# Mutating a minibinder against a Komagataeibacter OmpA family protein

A lone phenylalanine sat in a loop at one end of the binding site on the target, an OmpA family protein from Komagataeibacter. The rest of the site was mainly an exposed strand and an adjoining helix. All structures and outcomes here were predicted by computation, and none was tested experimentally.

Target sequence: PALPGVGGISLPANAQRDGMDLPTYHLASPDDGDPVHFLPGSDQIEPGEEDVVDATVRQRGNRFVIVNGYGNAATATAEGQTAALNLAILRARTLTRLLLARGVPASRITVRAHAFGNGARLAIVR

Starting binder, 63 residues: PELEIEINLKNLEKEIPFLREIIKERVKEVFPNLSEKEYEEMVDILADQIIKLIKEEIKEEAE

A model of the two together, with the target as the first chain:
Amino acid sequence: PALPGVGGISLPANAQRDGMDLPTYHLASPDDGDPVHFLPGSDQIEPGEEDVVDATVRQRGNRFVIVNGYGNAATATAEGQTAALNLAILRARTLTRLLLARGVPASRITVRAHAFGNGARLAIVR
Amino acid sequence: PELEIEINLKNLEKEIPFLREIIKERVKEVFPNLSEKEYEEMVDILADQIIKLIKEEIKEEAE
Repeated sequence: PALPGVGGISLPANAQRDGMDLPTYHLASPDDGDPVHFLPGSDQIEPGEEDVVDATVRQRGNRFVIVNGYGNAATATAEGQTAALNLAILRARTLTRLLLARGVPASRITVRAHAFGNGARLAIVR
Repeated sequence: PELEIEINLKNLEKEIPFLREIIKERVKEVFPNLSEKEYEEMVDILADQIIKLIKEEIKEEAE
């Protein structure tokens, strides 16, 4: 079965687009869950975004929640992705704190940090 | 290539002793040609953030 507690690695979906100005790696997707918007470059959610967390808590029952944080990397370099992952983890931490405060046990939370993409998404695992 | 890290909070305490090695293996899969200094710098940054998550969020839940 799956590797214990260690996150996966995803490759760019469309490598030939690396020659364009817009990166296309891990763009926001409904499969990653419901979006939670953050202030630019920040680990603070926009006002009112707690409603998304509240809805997730109500809908999950006893299921697992995946917290997807995104770091908005500008480049695919090791340095750029590391800085972006730092932000992604902080964004996921903000949402994890909100979930814990609302009674979601830590044992039911998985954090996934992504270098590309923006903001965060909350998913309920079937 | 995109670097992605997954952290399962239920197993976090079991994985702390191996955390740096796990992160290093993931970084090497995405960036296989970095120097050891570069790997250690990336691992230091990422491991520090994960440890802060443990200390600040899980510890406050009265474990």

In the starting model, binder residues 3 to 9 ran along the target strand, making backbone hydrogen bonds with Ala115, Ala113, Val111 and Ile109, while binder Glu2 lay against the target's phenylalanine, Phe116. The binder's second helix covered the target helix from Ala78 to Arg97. Each step mutated the best design so far and was compared with it.

## Step 1: K10R and E38D

K10R with E38D made for an essentially unchanged binder in the prediction. In the loop after the binder's strand, Arg10 rested on target Ser107 as lysine had. Position 38, in the second helix, had no lasting target contact with either acid. Both mutations preserved charge, and neither was kept.

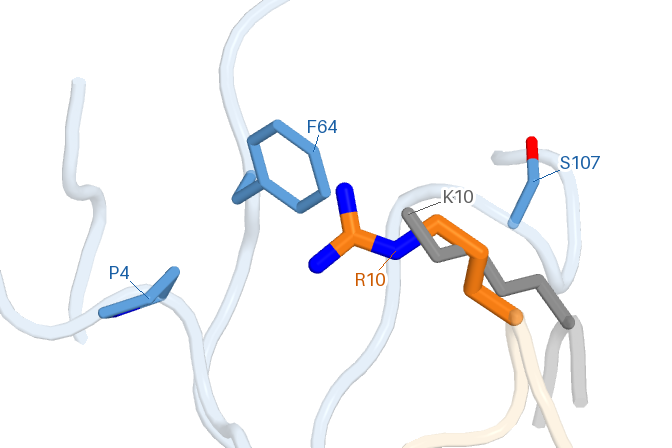
K10R near target Ser107, with the old side chain in gray, the new one in orange and target residues in blue. Throughout, dashed lines are the polar contacts of just the one model drawn; the text counts only contacts that most of the models share.

## Step 2: L9S and E29V

With L9S and E29V, the binder likely ranked alongside the starting design. Binder Leu9 had packed against target Ala106 and Ile109 and hydrogen-bonded to the Ile109 backbone, whereas the small serine only grazed them. Position 29, in the first helix, stayed off the interface. The pose moved and binder residues 2 and 3 lost hydrogen bonds, so the tie was hard to explain from contacts. The pair was dropped.

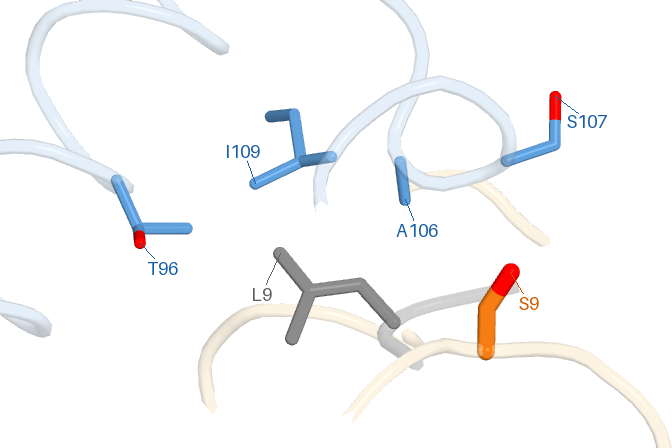
L9S with target Ala106, Ser107 and Ile109.

## Step 3: E57K and E61D

E57K plus E61D was predicted to be neutral for binding. Binder Glu57, late in the second helix, had lain against target Arg93 and Arg97. Lysine touched target Ala106 instead, as might suit a positive side chain avoiding arginines. Asp61 lost a faint contact with target Leu100, which binder Glu60 now reached. The starting design stayed in place.

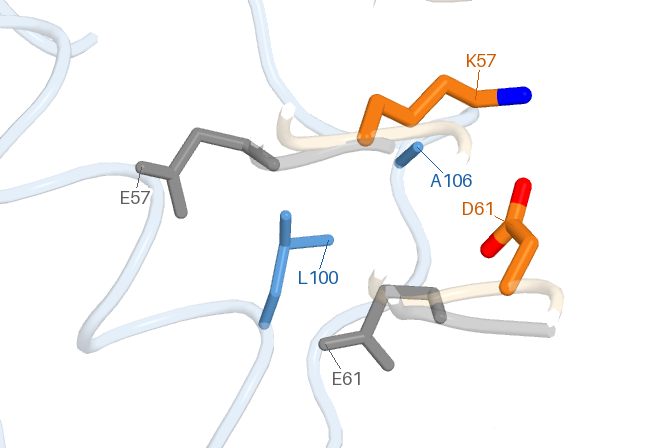
E57K and E61D near target Leu100 and Ala106, with the old binder laid onto the new pose.

## Step 4: L3Q and I45F

For the L3Q and I45F variant, predicted affinity fell sharply, and no reliable complex emerged. Binder Leu3 had packed on target Leu85 while its backbone bonded to Gln81 and Ala115. Binder Ile45, in the second helix, had rested on target Thr82. Either a polar glutamine beside Leu85 or a bulky ring beside Thr82 could have been responsible. Both were discarded.

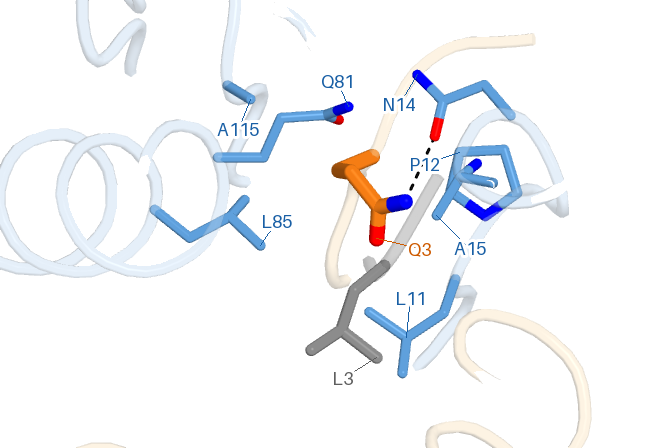
L3Q with target Gln81, Leu85 and Ala115.

## Step 5: L3H and E15M

L3H with E15M was modelled as a strongly affinity-reducing change. Again the binder could not be placed with confidence, and the variant was dropped. Binder Glu15, in the first helix, had made no regular target contact. Two polar replacements of binder Leu3 had now accompanied large losses, suggesting that target Leu85 needed a nonpolar partner, although neither was tried alone.

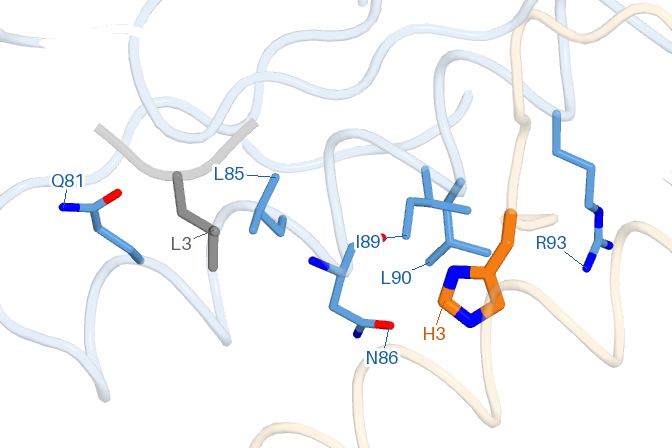
L3H laid onto the earlier design's pose, with target Gln81, Leu85 and Ile89.

## Step 6: I7W and E29N

The I7W and E29N variant was expected to bind about as well as the starting design. In the binder's strand, Trp7 kept isoleucine's packing and backbone bond with target Val111 and also reached Ile89 and Ala113. Binder Leu9 and Gln49, however, lost hydrogen bonds to target Ile109 and Asn86, perhaps offsetting the added hydrophobic contact. Position 29 remained clear of the target. Neither mutation was retained.

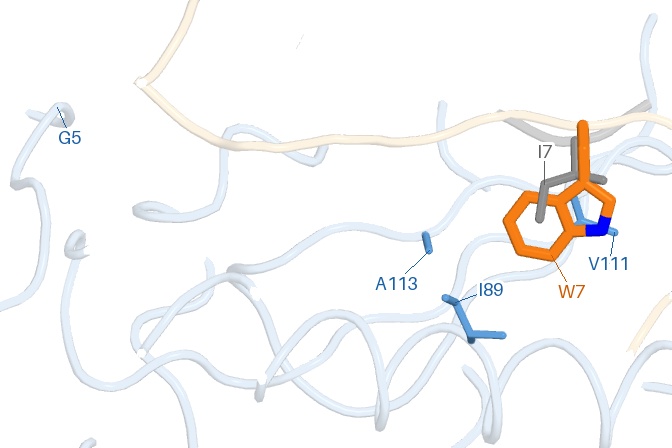
I7W with target Ile89, Val111 and Ala113.

## Step 7: E2K and K10R

Against the target, E2K with K10R left predicted binding much as it was. Binder Glu2 had hydrogen-bonded to the backbone of target Ala115 and Phe116. In a shifted pose, lysine lost those bonds but still lay on Phe116, and binder Arg10 again met target Ser107. The bonds appeared dispensable in this design, and the pair was set aside.

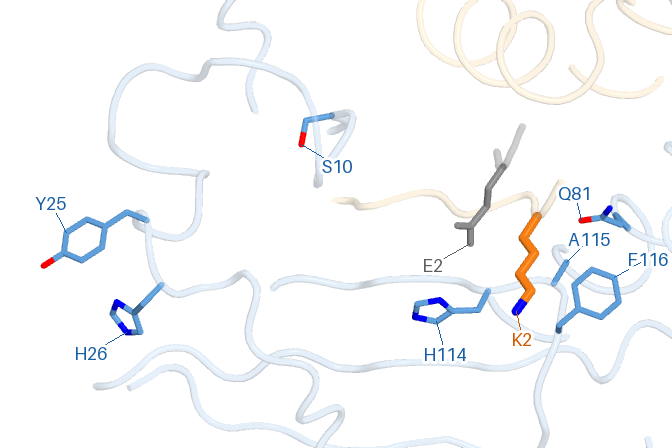
E2K with target His114, Ala115 and Phe116.

## Step 8: E2D and E4D

With E2D and E4D, the binder was predicted to rank level with the starting design. Each mutation shortened an acidic side chain by one carbon. Binder Asp2 kept contact with target Phe116 without glutamate's hydrogen bonds, and Asp4, in the strand, only brushed target His114, where Glu4 had packed. The pose shifted, and neither mutation went forward.

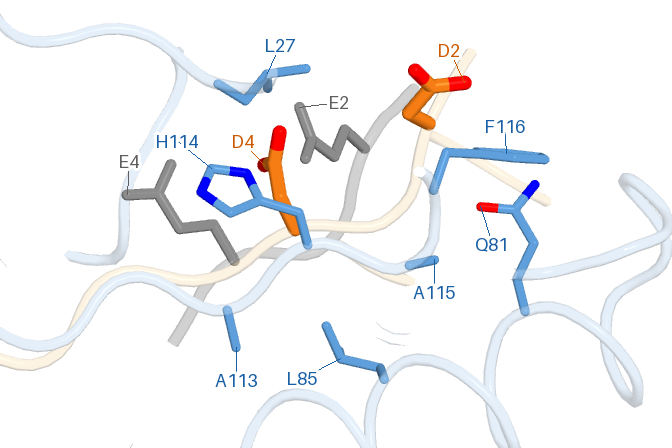
E2D and E4D with target Leu85, Ala113, His114 and Phe116.

## Step 9: E6N and E38M

E6N together with E38M was computed to be neutral for binding. Binder Glu6, in the strand, had formed a salt bridge with target Arg112. Uncharged asparagine hydrogen-bonded to that arginine instead, which may have compensated, and gained a backbone bond to target Ser10. Binder Met38 reached target Glu79, while residues 2 and 3 lost hydrogen bonds as the pose moved. The starting design was kept.

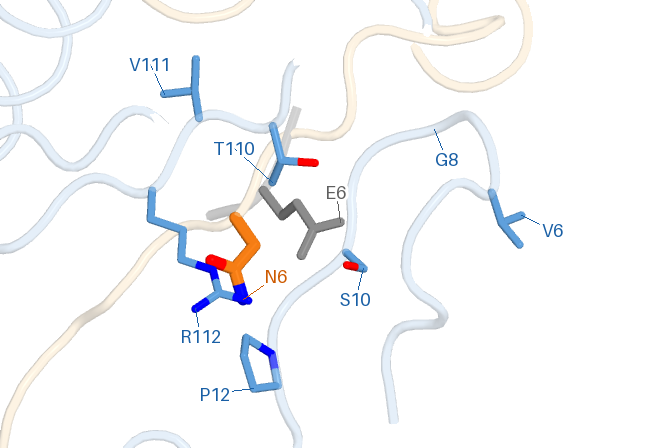
E6N with target Ser10, Thr110 and Arg112.

## Step 10: E4S and L53F

For the E4S and L53F variant, predicted affinity rose greatly. Binder Leu53, in the second helix, had packed only on target Arg93. Phenylalanine also reached Ala92, Thr96 and Val111, spanning the target's helix and strand, and binder Ile50 gained contact with target Ile89. Binder Ser4 made only glancing contact with target His114.

A broad ring covering nonpolar surface was a plausible explanation, but the two mutations were never separated. Both were carried forward in what became the best design so far.

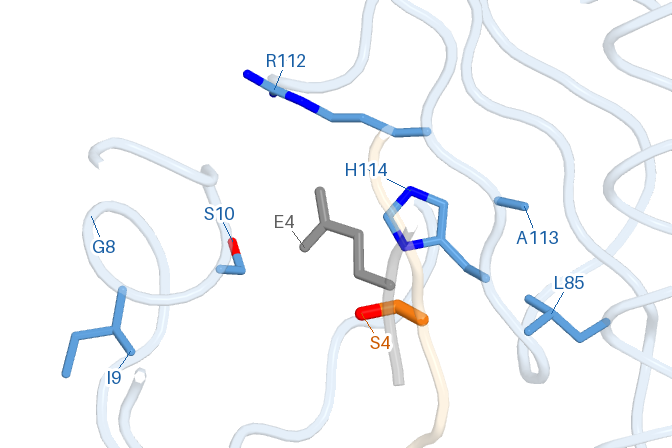
E4S with target Leu85, Ala113 and His114.

## Step 11: R26L and F31S

R26L with F31S was predicted to reduce affinity severely. Binder Phe31, in the loop between the helices, had covered target Thr77, Ala78 and Gln81, whereas serine scarcely reached Ala78. Binder position 26, previously off the interface, now put a leucine against target Leu11. The pose changed, and binder Leu34 also left Ala78. Uncovering this end of the target helix may have been costly, though R26L could have contributed. Both were dropped.

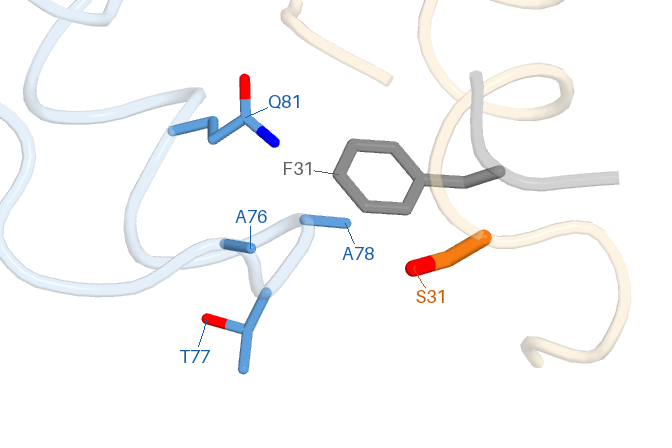
F31S with target Thr77, Ala78 and Gln81.

## Step 12: E2L and L9I

The E2L and L9I variant was expected to bind far more weakly than the best design so far. In that design, binder Glu2 hydrogen-bonded to the backbone of target Thr24, His26, Ala115 and Phe116. Leucine, in an altered pose, only packed on Leu27 and Phe116. Binder Ile9 touched target Ile109 and Val111 but lost leucine's Ala106 contact and its backbone bond to Ile109. Neither mutation was kept.

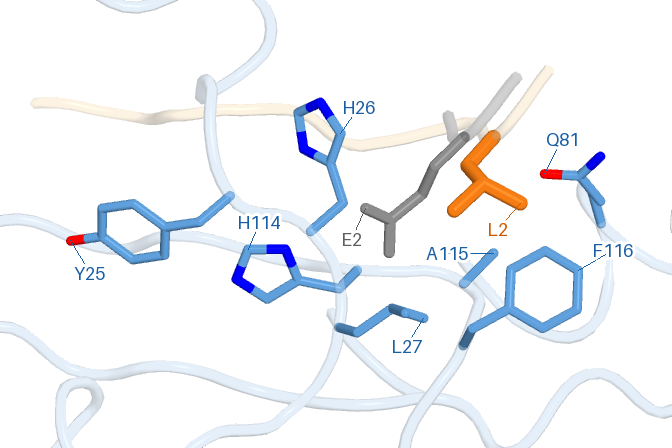
E2L with target His26, Leu27, Ala115 and Phe116.

## Step 13: E2Y and L9I

E2Y with L9I made for a much worse binder in the model, and was discarded. Binder Tyr2 packed on target Gln81 and Phe116 without glutamate's hydrogen bonds, and binder Ile9 again lacked the backbone bond to target Ile109.

Branching close to the backbone might have made isoleucine awkward here, or position 2 might have preferred a charged residue. Lost hydrogen bonds alone did not explain the result, since L9S, E2K and E2D had shed them from the starting design without a predicted penalty.

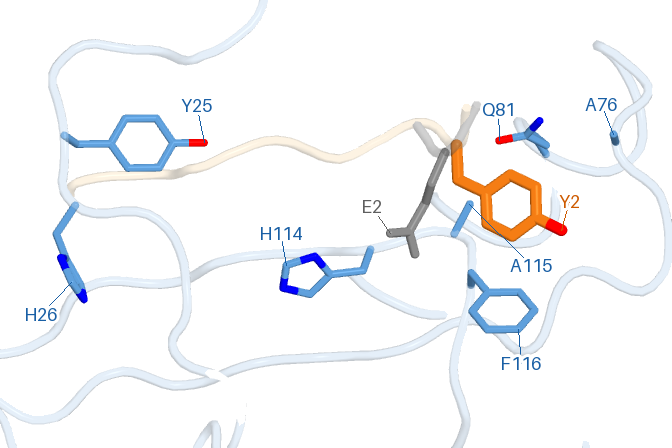
E2Y with target Gln81, Ala115 and Phe116.

## Step 14: I7L and Q49R

With I7L and Q49R, the binder likely ranked above the best design so far. Binder Leu7 preserved the packing and backbone bond with target Val111. In the second helix, Arg49 kept glutamine's hydrogen bond to target Asn86 and its packing on Ile89 and Leu90, but brought a positive charge near Arg93. The pose shifted, and binder Glu57 lost a salt bridge to that arginine.

The contacts did not account for the gain, and neither mutation could be credited alone. Both were carried forward.

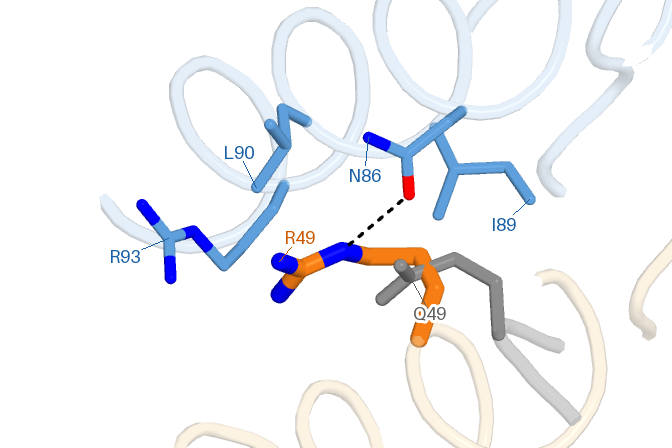
Q49R with target Asn86, Ile89, Leu90 and Arg93.

## Step 15: K10R and M42N

K10R combined with M42N was predicted to be unfavorable for binding. Binder Arg10 stayed on target Ser107. Binder Met42, in the second helix, had packed on target Ala78, and asparagine kept that contact while adding a hydrogen bond to Thr82. K10R had appeared in two neutral variants of the starting design, so the cost may have lain in burying a polar amide, though M42N was not tried alone. The pair was dropped.

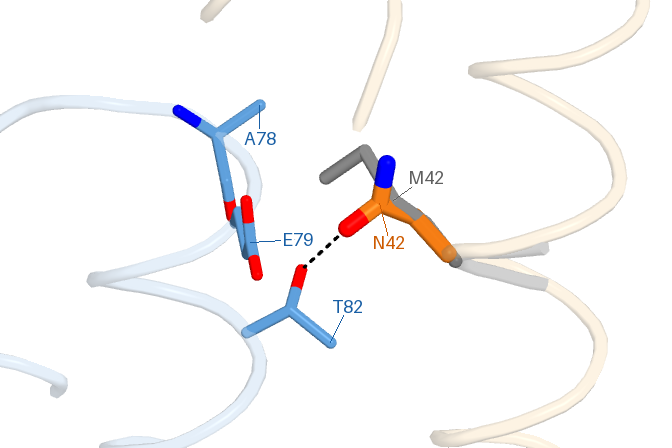
M42N with target Ala78, Glu79 and Thr82.

## Step 16: P1G and E13K

For the P1G and E13K variant, computed affinity stayed level. Despite some movement of the pose, binder Gly1 kept proline's hydrogen bond to target Gln81, a backbone interaction that needed no particular side chain. Binder position 13, in the first helix, made no persistent target contact with either charge. Neither mutation was adopted.

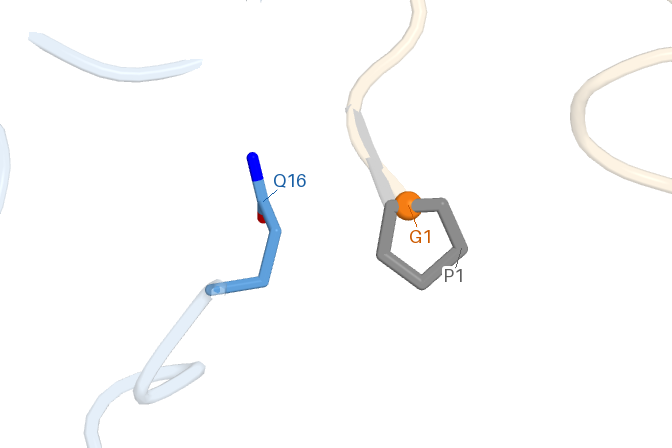
P1G with target Gln16, the old binder laid onto the new pose.

## Step 17: L7N and I58V

L7N with I58V was modelled as a strongly affinity-reducing change, leaving no dependable pose. Binder Leu7 had packed on target Val111, while Ile58, in the second helix, had no stable target contact. Isoleucine, tryptophan and leucine had all been accommodated at position 7, which suggested that asparagine was too polar, although an effect of I58V could not be excluded. Both were discarded.

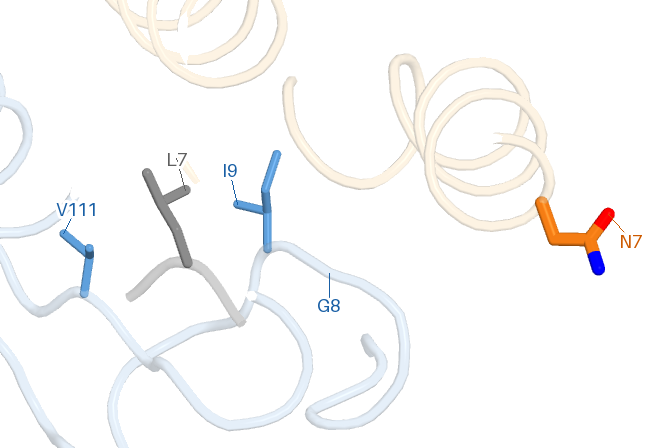
L7N laid onto the earlier design's pose, with target Gly8, Ile9 and Val111.

## What the predictions favored

The best design overall came from step 14 and carried E4S, I7L, Q49R and L53F. It was predicted to bind far better than the starting design, with a confidently modelled interface.

Final binder: PELSIELNLKNLEKEIPFLREIIKERVKEVFPNLSEKEYEEMVDILADRIIKFIKEEIKEEAE

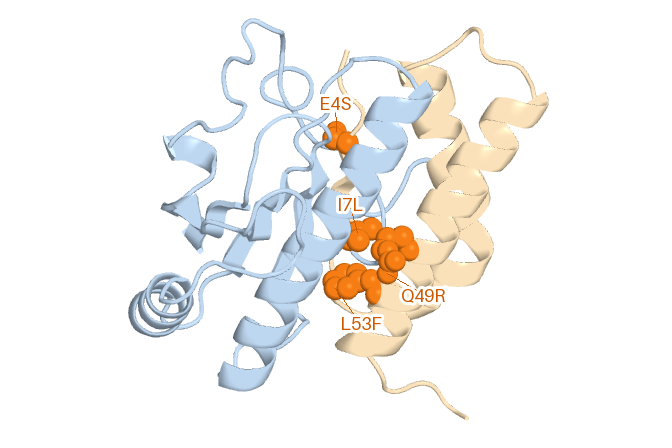
The final complex, with the target in pale blue, the binder in pale orange and the side chains that differ from the start as orange spheres.

The predictions favored a binder that paired its backbone with the target strand and covered the adjoining helix with hydrophobic side chains. That meant leucine at binder position 3 against target Leu85, a nonpolar residue at 7 against Val111, and Phe31 and Met42 over Ala78. The improved designs also placed binder Phe53 across target Arg93, Thr96 and Val111, alongside a small serine at position 4. Binder position 49 suited a long polar side chain that could bond to target Asn86 while lying over Ile89 and Leu90.

Binder glutamates at 6, 56 and 57 formed salt bridges with target Arg112, Arg93 and Arg97, though replacements at 6 and 57 were tolerated, as were those at 1, 13, 29 and 38. On the evidence of paired mutations, the changes to avoid were polar residues at binder positions 3, 7, 31 and 42, and isoleucine at 9 combined with leucine or tyrosine at 2.